Client: The target is a cupin domain-containing protein from Xenophilus, possibly just one domain of it: MAHAAGWPDFRNETFQSSTYPVTGSNGILALALNMEETRAMNRDLTSTPEGRQWLSSSREGTSGFRFQLNLIGAEYTDAYSVDLVQIDQGGGSETHIDDYNHAFYFLEGEGEVCIADERIATAPGVVIKIPAGVVHSVGNIGQAPLRFLTIYDPPRMRVAEVATGTYTETR

The starting design is a 72-residue minibinder: GVTEAMIDNALLFLIRVADRNAEQAGRELSEAEARRHEQYKRGAQEEIDALRVVVEDPEKKALVEALHRAIL

A model of the two together, with the target as the first chain:
């Protein structure tokens, strides 16, 4: 029988456990020895929309963007992170390039993605992959909010955006 | 504002990057592996810079600096 390609397995270096391995620098050892703090960071396997905070973006070149950050983040894996994005009616981004890979999985609403020189209408279930260095934009062309997952590779935590006030709580 | 949960999530990411680097130490990387390594370093630098601004806990401050040395 021909050898099948290996399946993704989160039990290797990205495996999440109740404790971190005691390896690497002295700073890593100090954090690992705080078992209560480490356990709290690794215990949250589920979340609901009510438990997640919406943030609005004031980033130049975008309009109507809102985020729930890190639906999946470093507590689970070092390979990728996942945000929920909403673009309000009339919103979108100007054309830009990122130095990381990301992908969109569309959930609801009607959008348009321009990637390189192609325009792609979105619908629920559409996937668009955007390698690092590829020019793109996304906009809401419908009447309802446009919602989609963004999967980042490598992961993105967005601490700087919140710290500088580019992302702020929606209230 | 930046929450303690966000700070801890960023610290966890940096710990994972440091472990990744330690596992790769002494290995010759392929072109693809080297590109990915560089992407992780850029992401780690970005998070370290942000954490230096927002972290107030002295133990976590020390950890940020140790992670900087381990990764960069």
């Amino acid at each position: 029988m021909a050898h099948a390609a290996g399946w993704p397995d989160f039990r290797n270096e990205t495996f999440q456990s109740s404790t971190y391995p005691v390896t690497g620098s002295n700073g890593i050892l100090a954090l690992a020895l705080n078992m209560e703090e480490t356990r709290a960071m690794n215990r949250d396997l589920t979340s609901t929309p009510e438990g997640r905070q919406w943030l609005s973006s004031s980033r130049e070149g975008t309009s109507g963007f809102r985020f729930q950050l890190n639906l999946i983040g470093a507590e689970y894996t070092d390979a990728y992170s996942v945000d929920l994005v909403q673009i309000d009616q009339g919103g979108g981004s100007e054309t830009h390039i990122d130095d990381y890979n990301h992908a969109f999985y569309f959930l609801e609403g009607e959008g348009e993605v321009c990637i390189a020189d192609e325009r792609i209408a979105t619908a629920p279930g559409v996937v668009i992959k955007i390698p690092a260095g590829v020019v793109h934009s996304v906009g809401n062309i419908g009447q309802a909010p446009l919602r989609f997952l963004t999967i980042y590779d490598p992961p993105r935590m967005r601490v700087a955006e919140v710290a500088t006030g580019t992302y702020t709580e929606t209230r | 504002g930046v929450t303690e949960a966000m700070i801890d999530n960023a610290l966890l990411f940096l710990i994972r990057v440091a472990d990744r680097n330690a596992e790769q130490a002494g290995r010759e990387l392929s072109e693809a592996e080297a590109r990915r390594h560089e992407q992780y370093k850029r992401g780690a630098q970005e998070e370290i810079d942000a954490l230096r601004v927002v972290v107030e806990d002295p133990e976590k401050k020390a950890l940020v600096e140790a992670l900087h040395r381990a990764i960069l």

Where does it sit?

Consultant: Mainly along the target's stretch from D153 to A163, and against its loop residues around A74, D78 and D99. The binder's first two helices lay nonpolar side chains over target P154, P155, M157 and V159, with hydrogen bonds and salt bridges around them. No experimental data stand behind these structures or binding outcomes; all are predictions.

Client: The start is our working design. In the model, does D19G/E46Q tighten or loosen the complex?

Consultant: Neither; the modelled complex is about as tight, so the edits are not kept. Binder position 19, in helix 1, only grazes the target either way. In helix 2, Q46 gives up the salt bridge to target R156 but also removes a negative charge near target E161. Those effects may cancel.

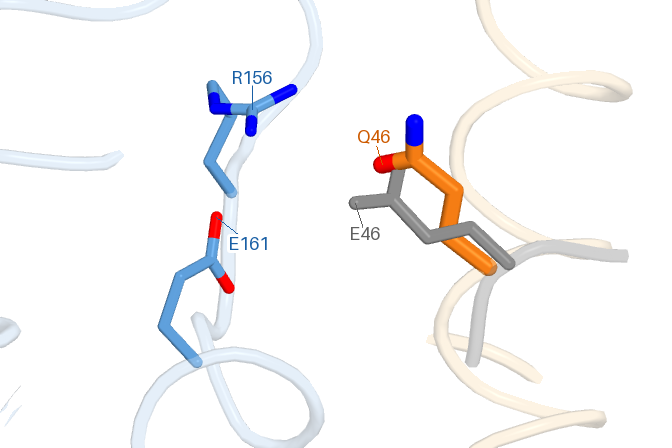
E46Q beside target R156 and E161, with the old side chain gray, the new one orange and target residues blue. Throughout, dashed lines are the polar contacts of just the one model drawn; the text counts only contacts that most of the models share.

Client: After D8Q/Q39D, how well does it bind?

Consultant: Far less well, by prediction, with no reliable placement on the target. Binder D8 has no lasting contact, while Q39 rests on target P154. A shorter, charged aspartate may suit that proline poorly, but either edit could be responsible.

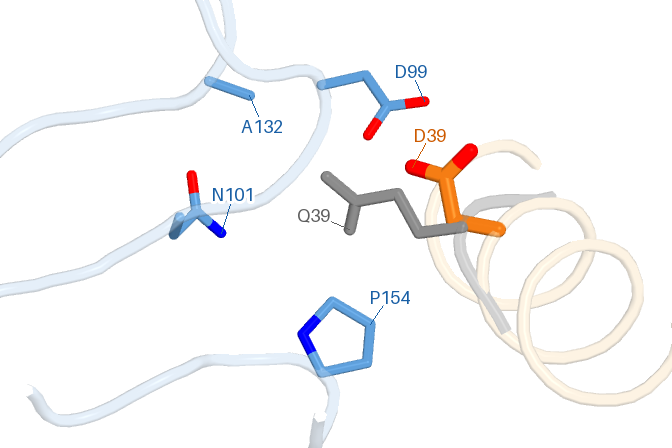
Q39D overlaid on the earlier pose, with target D99, N101, A132 and P154.

Client: Which way would M6L/D8L move binding?

Consultant: Sharply downward in the model, which finds no convincing pose. Binder M6 lies against target V159 and V162, where branched leucine may fit less well than flexible methionine. Position 8 also changes in both large losses, so it may matter despite lacking contacts.

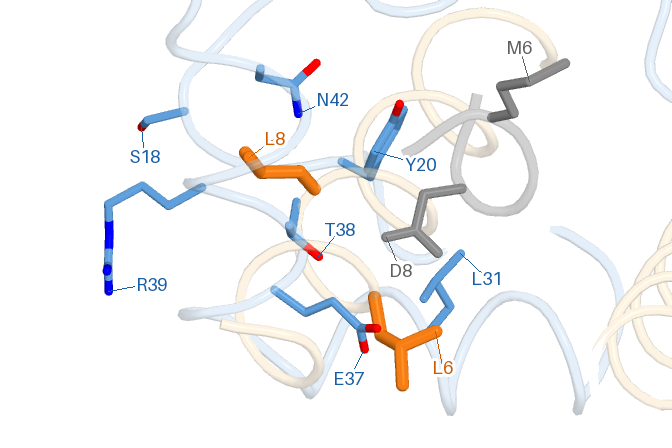
M6L/D8L overlaid on the earlier pose, with target residues including Y20, L31, E37 and R39.

Client: Does F13K/A66V give the target a stronger partner?

Consultant: No, a much weaker predicted one. Binder K13 still touches target P155 and M157, as F13 does, and adds a hydrogen bond to the P155 backbone. But the binder shifts, losing its E46 salt bridge and the bond from E47 to the target's M157 backbone. A charge on this nonpolar patch is the likelier cause, since position 66 in helix 3 stays off the target.

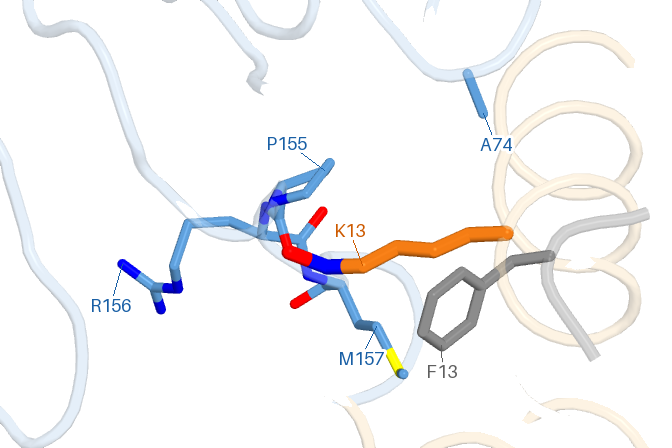
F13K with target A74, P155, R156 and M157.

Client: Does F13V/E47A tighten or loosen the complex?

Consultant: It loosens the modelled complex greatly, leaving no dependable pose. Binder F13 and E47 both lean on target M157. Valine offers less surface than the ring, and alanine cannot make glutamate's hydrogen bond, so the pair probably strips that methionine of two partners at once.

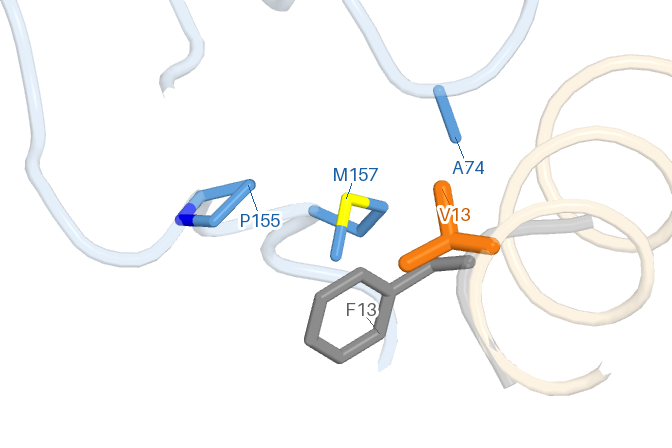
F13V overlaid on the earlier pose, with target A74, P155 and M157.

Client: How well does it bind after Y40F/E46D?

Consultant: Less well, the prediction says. Binder Y40 covers target P154 and P155 and hydrogen-bonds to the D78 backbone. Without the hydroxyl, F40 merely brushes target M157 in a shifted pose, and the shorter D46 loses the bridge to target R156. Round one tolerates losing that bridge, so I suspect the tyrosine edit more.

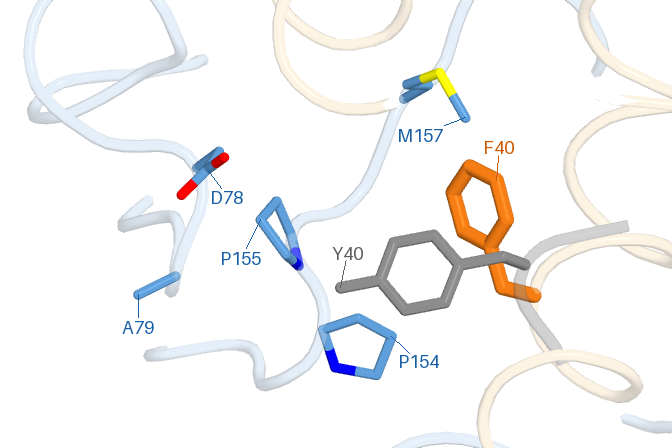
Y40F with target D78, A79, P154, P155 and M157.

Client: In what direction would E23Y/E46R move binding?

Consultant: Predicted binding stays about where it is, and so does the working design. Binder position 23 makes no lasting contact. R46 pairs with target D99 but sits near the positive R156, trading one mix of attraction and repulsion for another.

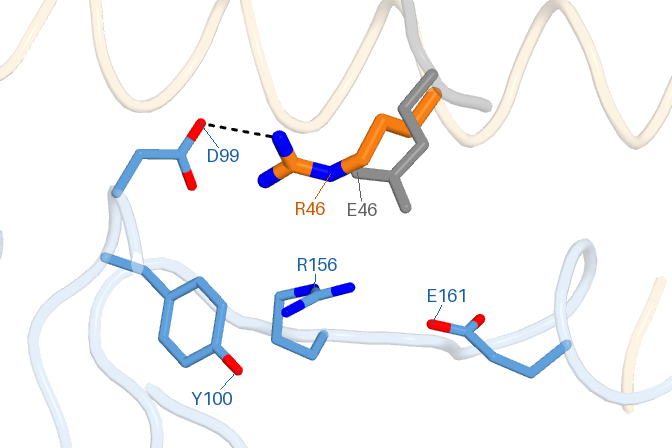
E46R with target D99, Y100, R156 and E161.

Client: Does F13H/A18K make a stronger partner?

Consultant: No, an equivalent one in the model, so it is not kept. Binder H13 still covers target P155 and M157, suggesting that a flat ring suits this spot. K18 reaches target L29, while the pose shifts and binder E47 and L63 lose their links to target M157 and L31.

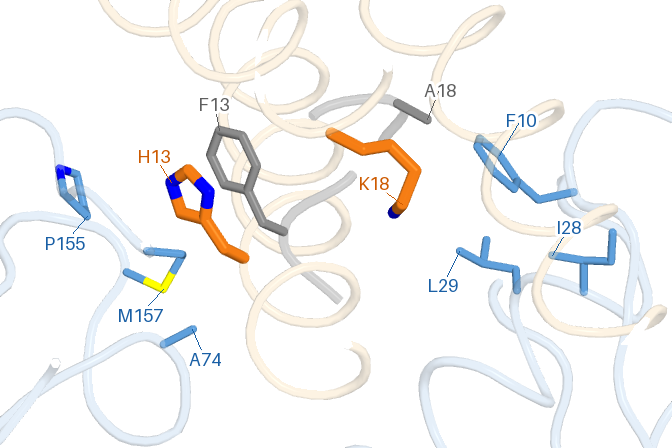
F13H/A18K with target residues including L29, P155 and M157.

Client: Is the complex tighter or looser with A50L/K60R?

Consultant: Much looser by prediction, and the binder finds no settled position. Its small A50 fits against target V159 and A160, where leucine probably lacks room. Binder K60 has no regular contact, making that edit the lesser suspect.

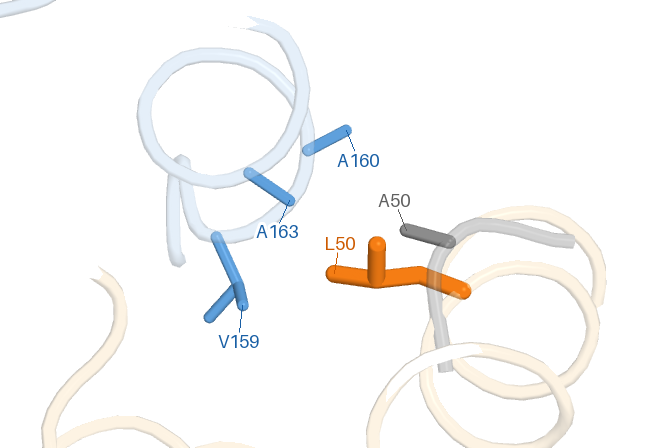
A50L with target V159, A160 and A163.

Client: How well does D8R/I15Y bind?

Consultant: Far less well, as modelled. Neither helix 1 position has a steady contact beforehand; afterwards R8 skims target E37, and Y15 skims target W7 and F10. The binder moves, losing its links to target R156, L31 and the M157 backbone. Those faint new contacts do not explain why.

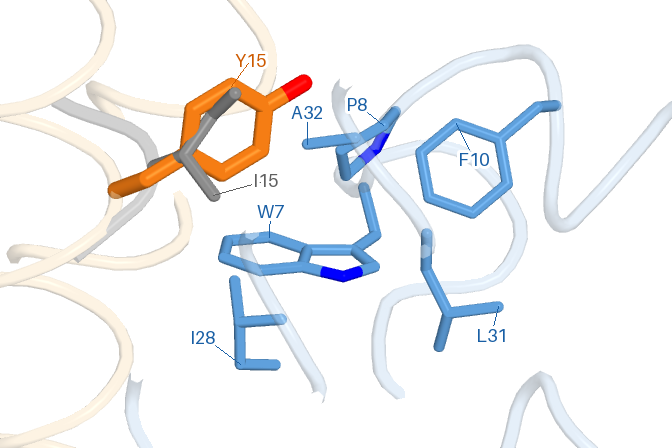
I15Y with target residues including W7, F10 and L31.

Client: Which way does R16K/E23Y move binding?

Consultant: Steeply downward in the prediction, with no trustworthy pose. Binder R16 hydrogen-bonds to the target's A74 backbone and lies against D78. E23Y is tolerated in round seven, which points to R16K: lysine keeps the charge but lacks arginine's broad hydrogen-bonding head.

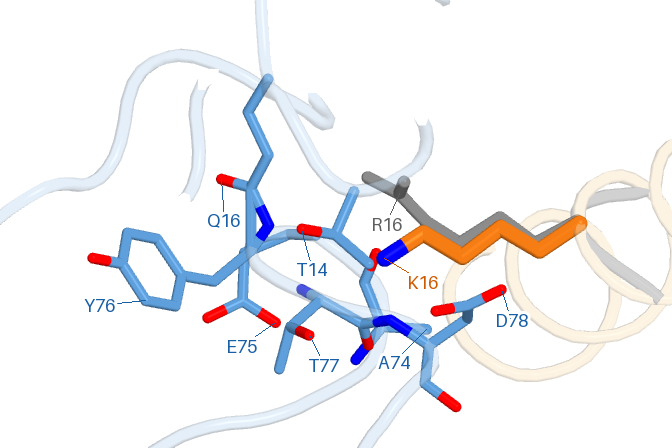
R16K overlaid on the earlier pose, with target residues including A74, T77 and D78.

Client: Would M6L/R36K give the target a stronger partner?

Consultant: No, a weaker predicted one. Binder L6 still meets target V159 and V162, and K36 in helix 2 keeps the salt bridge to target D153. Binder V2 slips off target V159, but L51 reaches it, so the contacts offer no clear explanation.

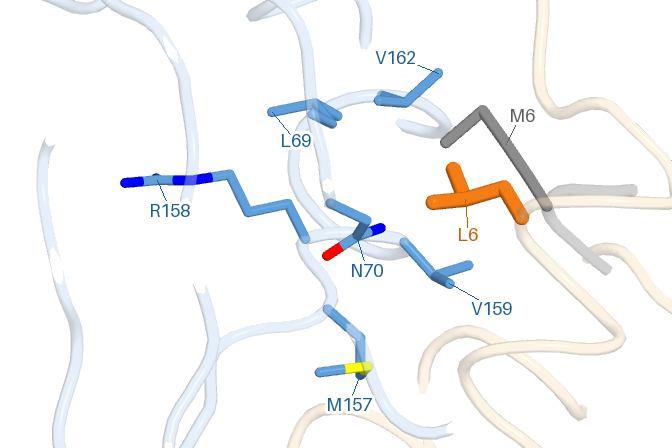
M6L with target residues including M157, V159 and V162.

Client: Does A10I/R16E tighten or loosen things?

Consultant: It loosens the modelled complex. Binder I10 adds target V159 to its M157 contact. E16 finds a salt bridge with target R39, but loses the A74 bond and sits near the target's acidic E36 and D78. The pose shifts, and binder N9 loses its bonds to target N70 and A74. Either repulsion or added bulk could drive that.

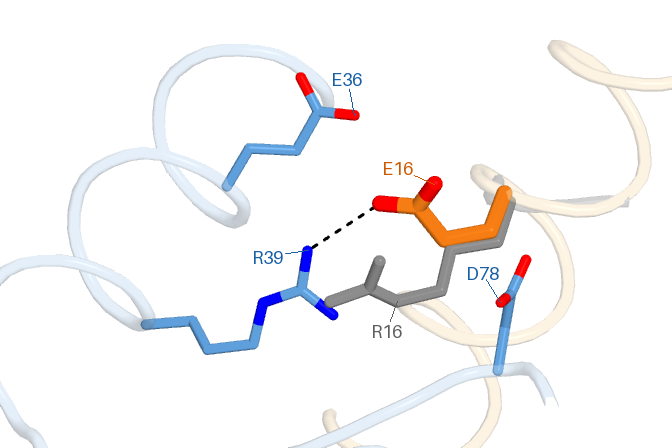
R16E with the old binder laid onto the new pose, beside target E36, R39 and D78.

Client: How well does it bind after R16T/R36F?

Consultant: Far less well, the model predicts, with no credible pose. Threonine is probably too short to reach the target's A74 backbone, and phenylalanine offers target D153 no polar partner. Every replacement of binder R16 so far accompanies a loss, though always alongside another edit.

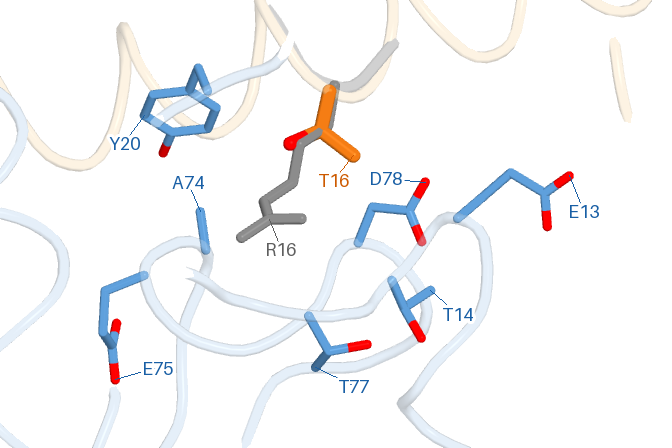
R16T overlaid on the earlier pose, with target residues including A74, T77 and D78.

Client: In what direction would R36H/L63K move binding?

Consultant: Upward by prediction, and this becomes the working design. Binder H36 replaces the salt bridge to target D153 with a hydrogen bond and close packing, while K63 in helix 3 gives up leucine's contact with target L31. The pose adjusts, and binder E47 gains a bond to the target's R158 backbone. A compact polar ring may suit D153, but the two edits cannot be separated.

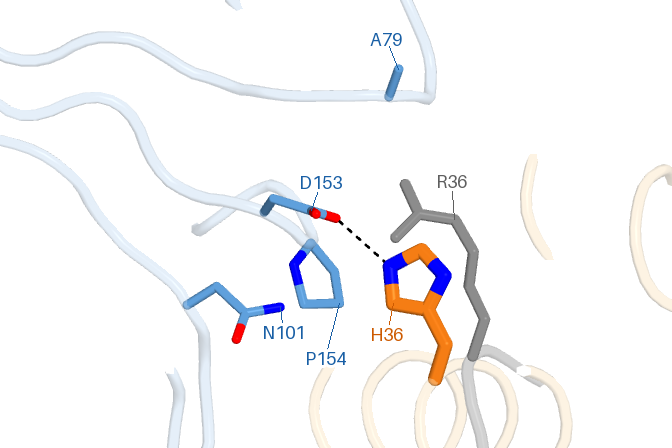
R36H with target A79, N101, D153 and P154.

Client: Does N21F/V53T make a stronger partner than that working design?

Consultant: Yes, a stronger predicted one, so both edits carry forward. Binder position 21 stays off the target, and T53 only grazes target A163. As the pose shifts, binder G1 loses a backbone bond to target E169, and E46 trades one acidic target neighbor, D99, for another, E161. These contacts do not account for the gain.

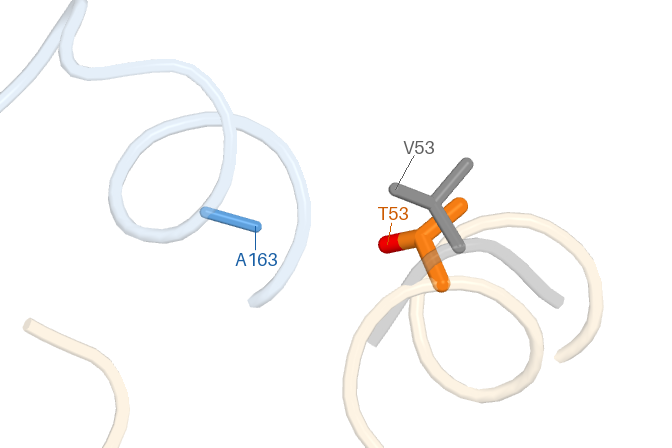
V53T beside target A163.

Client: In the model, does V2Y/N9H tighten or loosen the complex?

Consultant: It loosens the modelled complex greatly. Binder V2 nestles against target V159, V162 and A163, whereas Y2 abandons them for target L55. H9 keeps the A74 backbone bond and swaps target N70 for E75 as a bonding partner, but the pose shifts and binder A10 leaves target M157. The larger side chains may disturb a close fit.

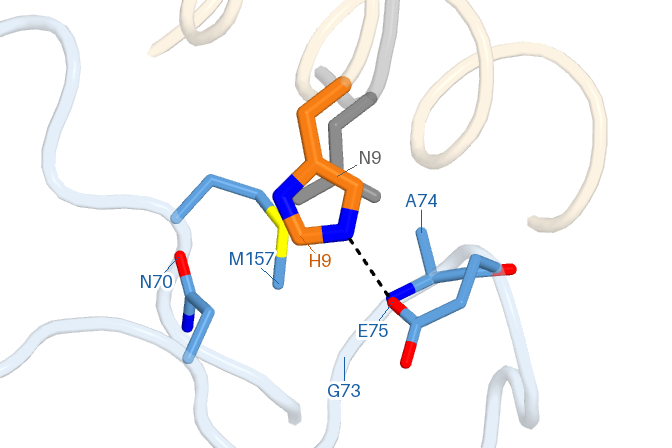
N9H with target N70, G73, A74, E75 and M157.

Client: Which design is best overall?

Consultant: The one carrying N21F/R36H/V53T/L63K, predicted to bind far better than the start, with a confidently modelled interface: GVTEAMIDNALLFLIRVADRFAEQAGRELSEAEARHHEQYKRGAQEEIDALRTVVEDPEKKAKVEALHRAIL

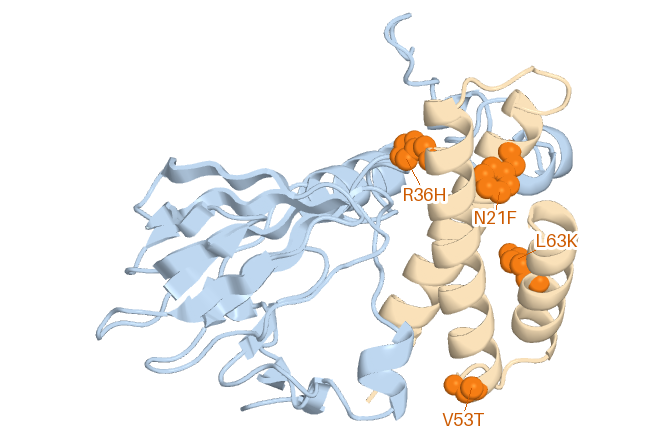
The final complex, with the target pale blue, the binder pale orange and side chains that differ from the start as orange spheres.

Client: What does this target want from a binder?

Consultant: The predictions favor close nonpolar cover of its P154 to A163 stretch: binder V2 and M6 on the valines, a ring at 13 over P155 and M157, and small residues at 10 and 50. Around that, they favor binder N9, R16, Y40 and E47 bonding to the target's backbone, Q39 on target P154, and histidine at 36 facing target D153. In the final model, binder R20 and R42 also pair with target D78 and D99, while position 46 tolerates glutamine or arginine.

They disfavor lysine or valine at binder position 13, added bulk at 2 or 50, losing the Y40 hydroxyl, and replacing R16 or, less explicably, D8. Since every edit comes paired with another, each of these preferences is an inference.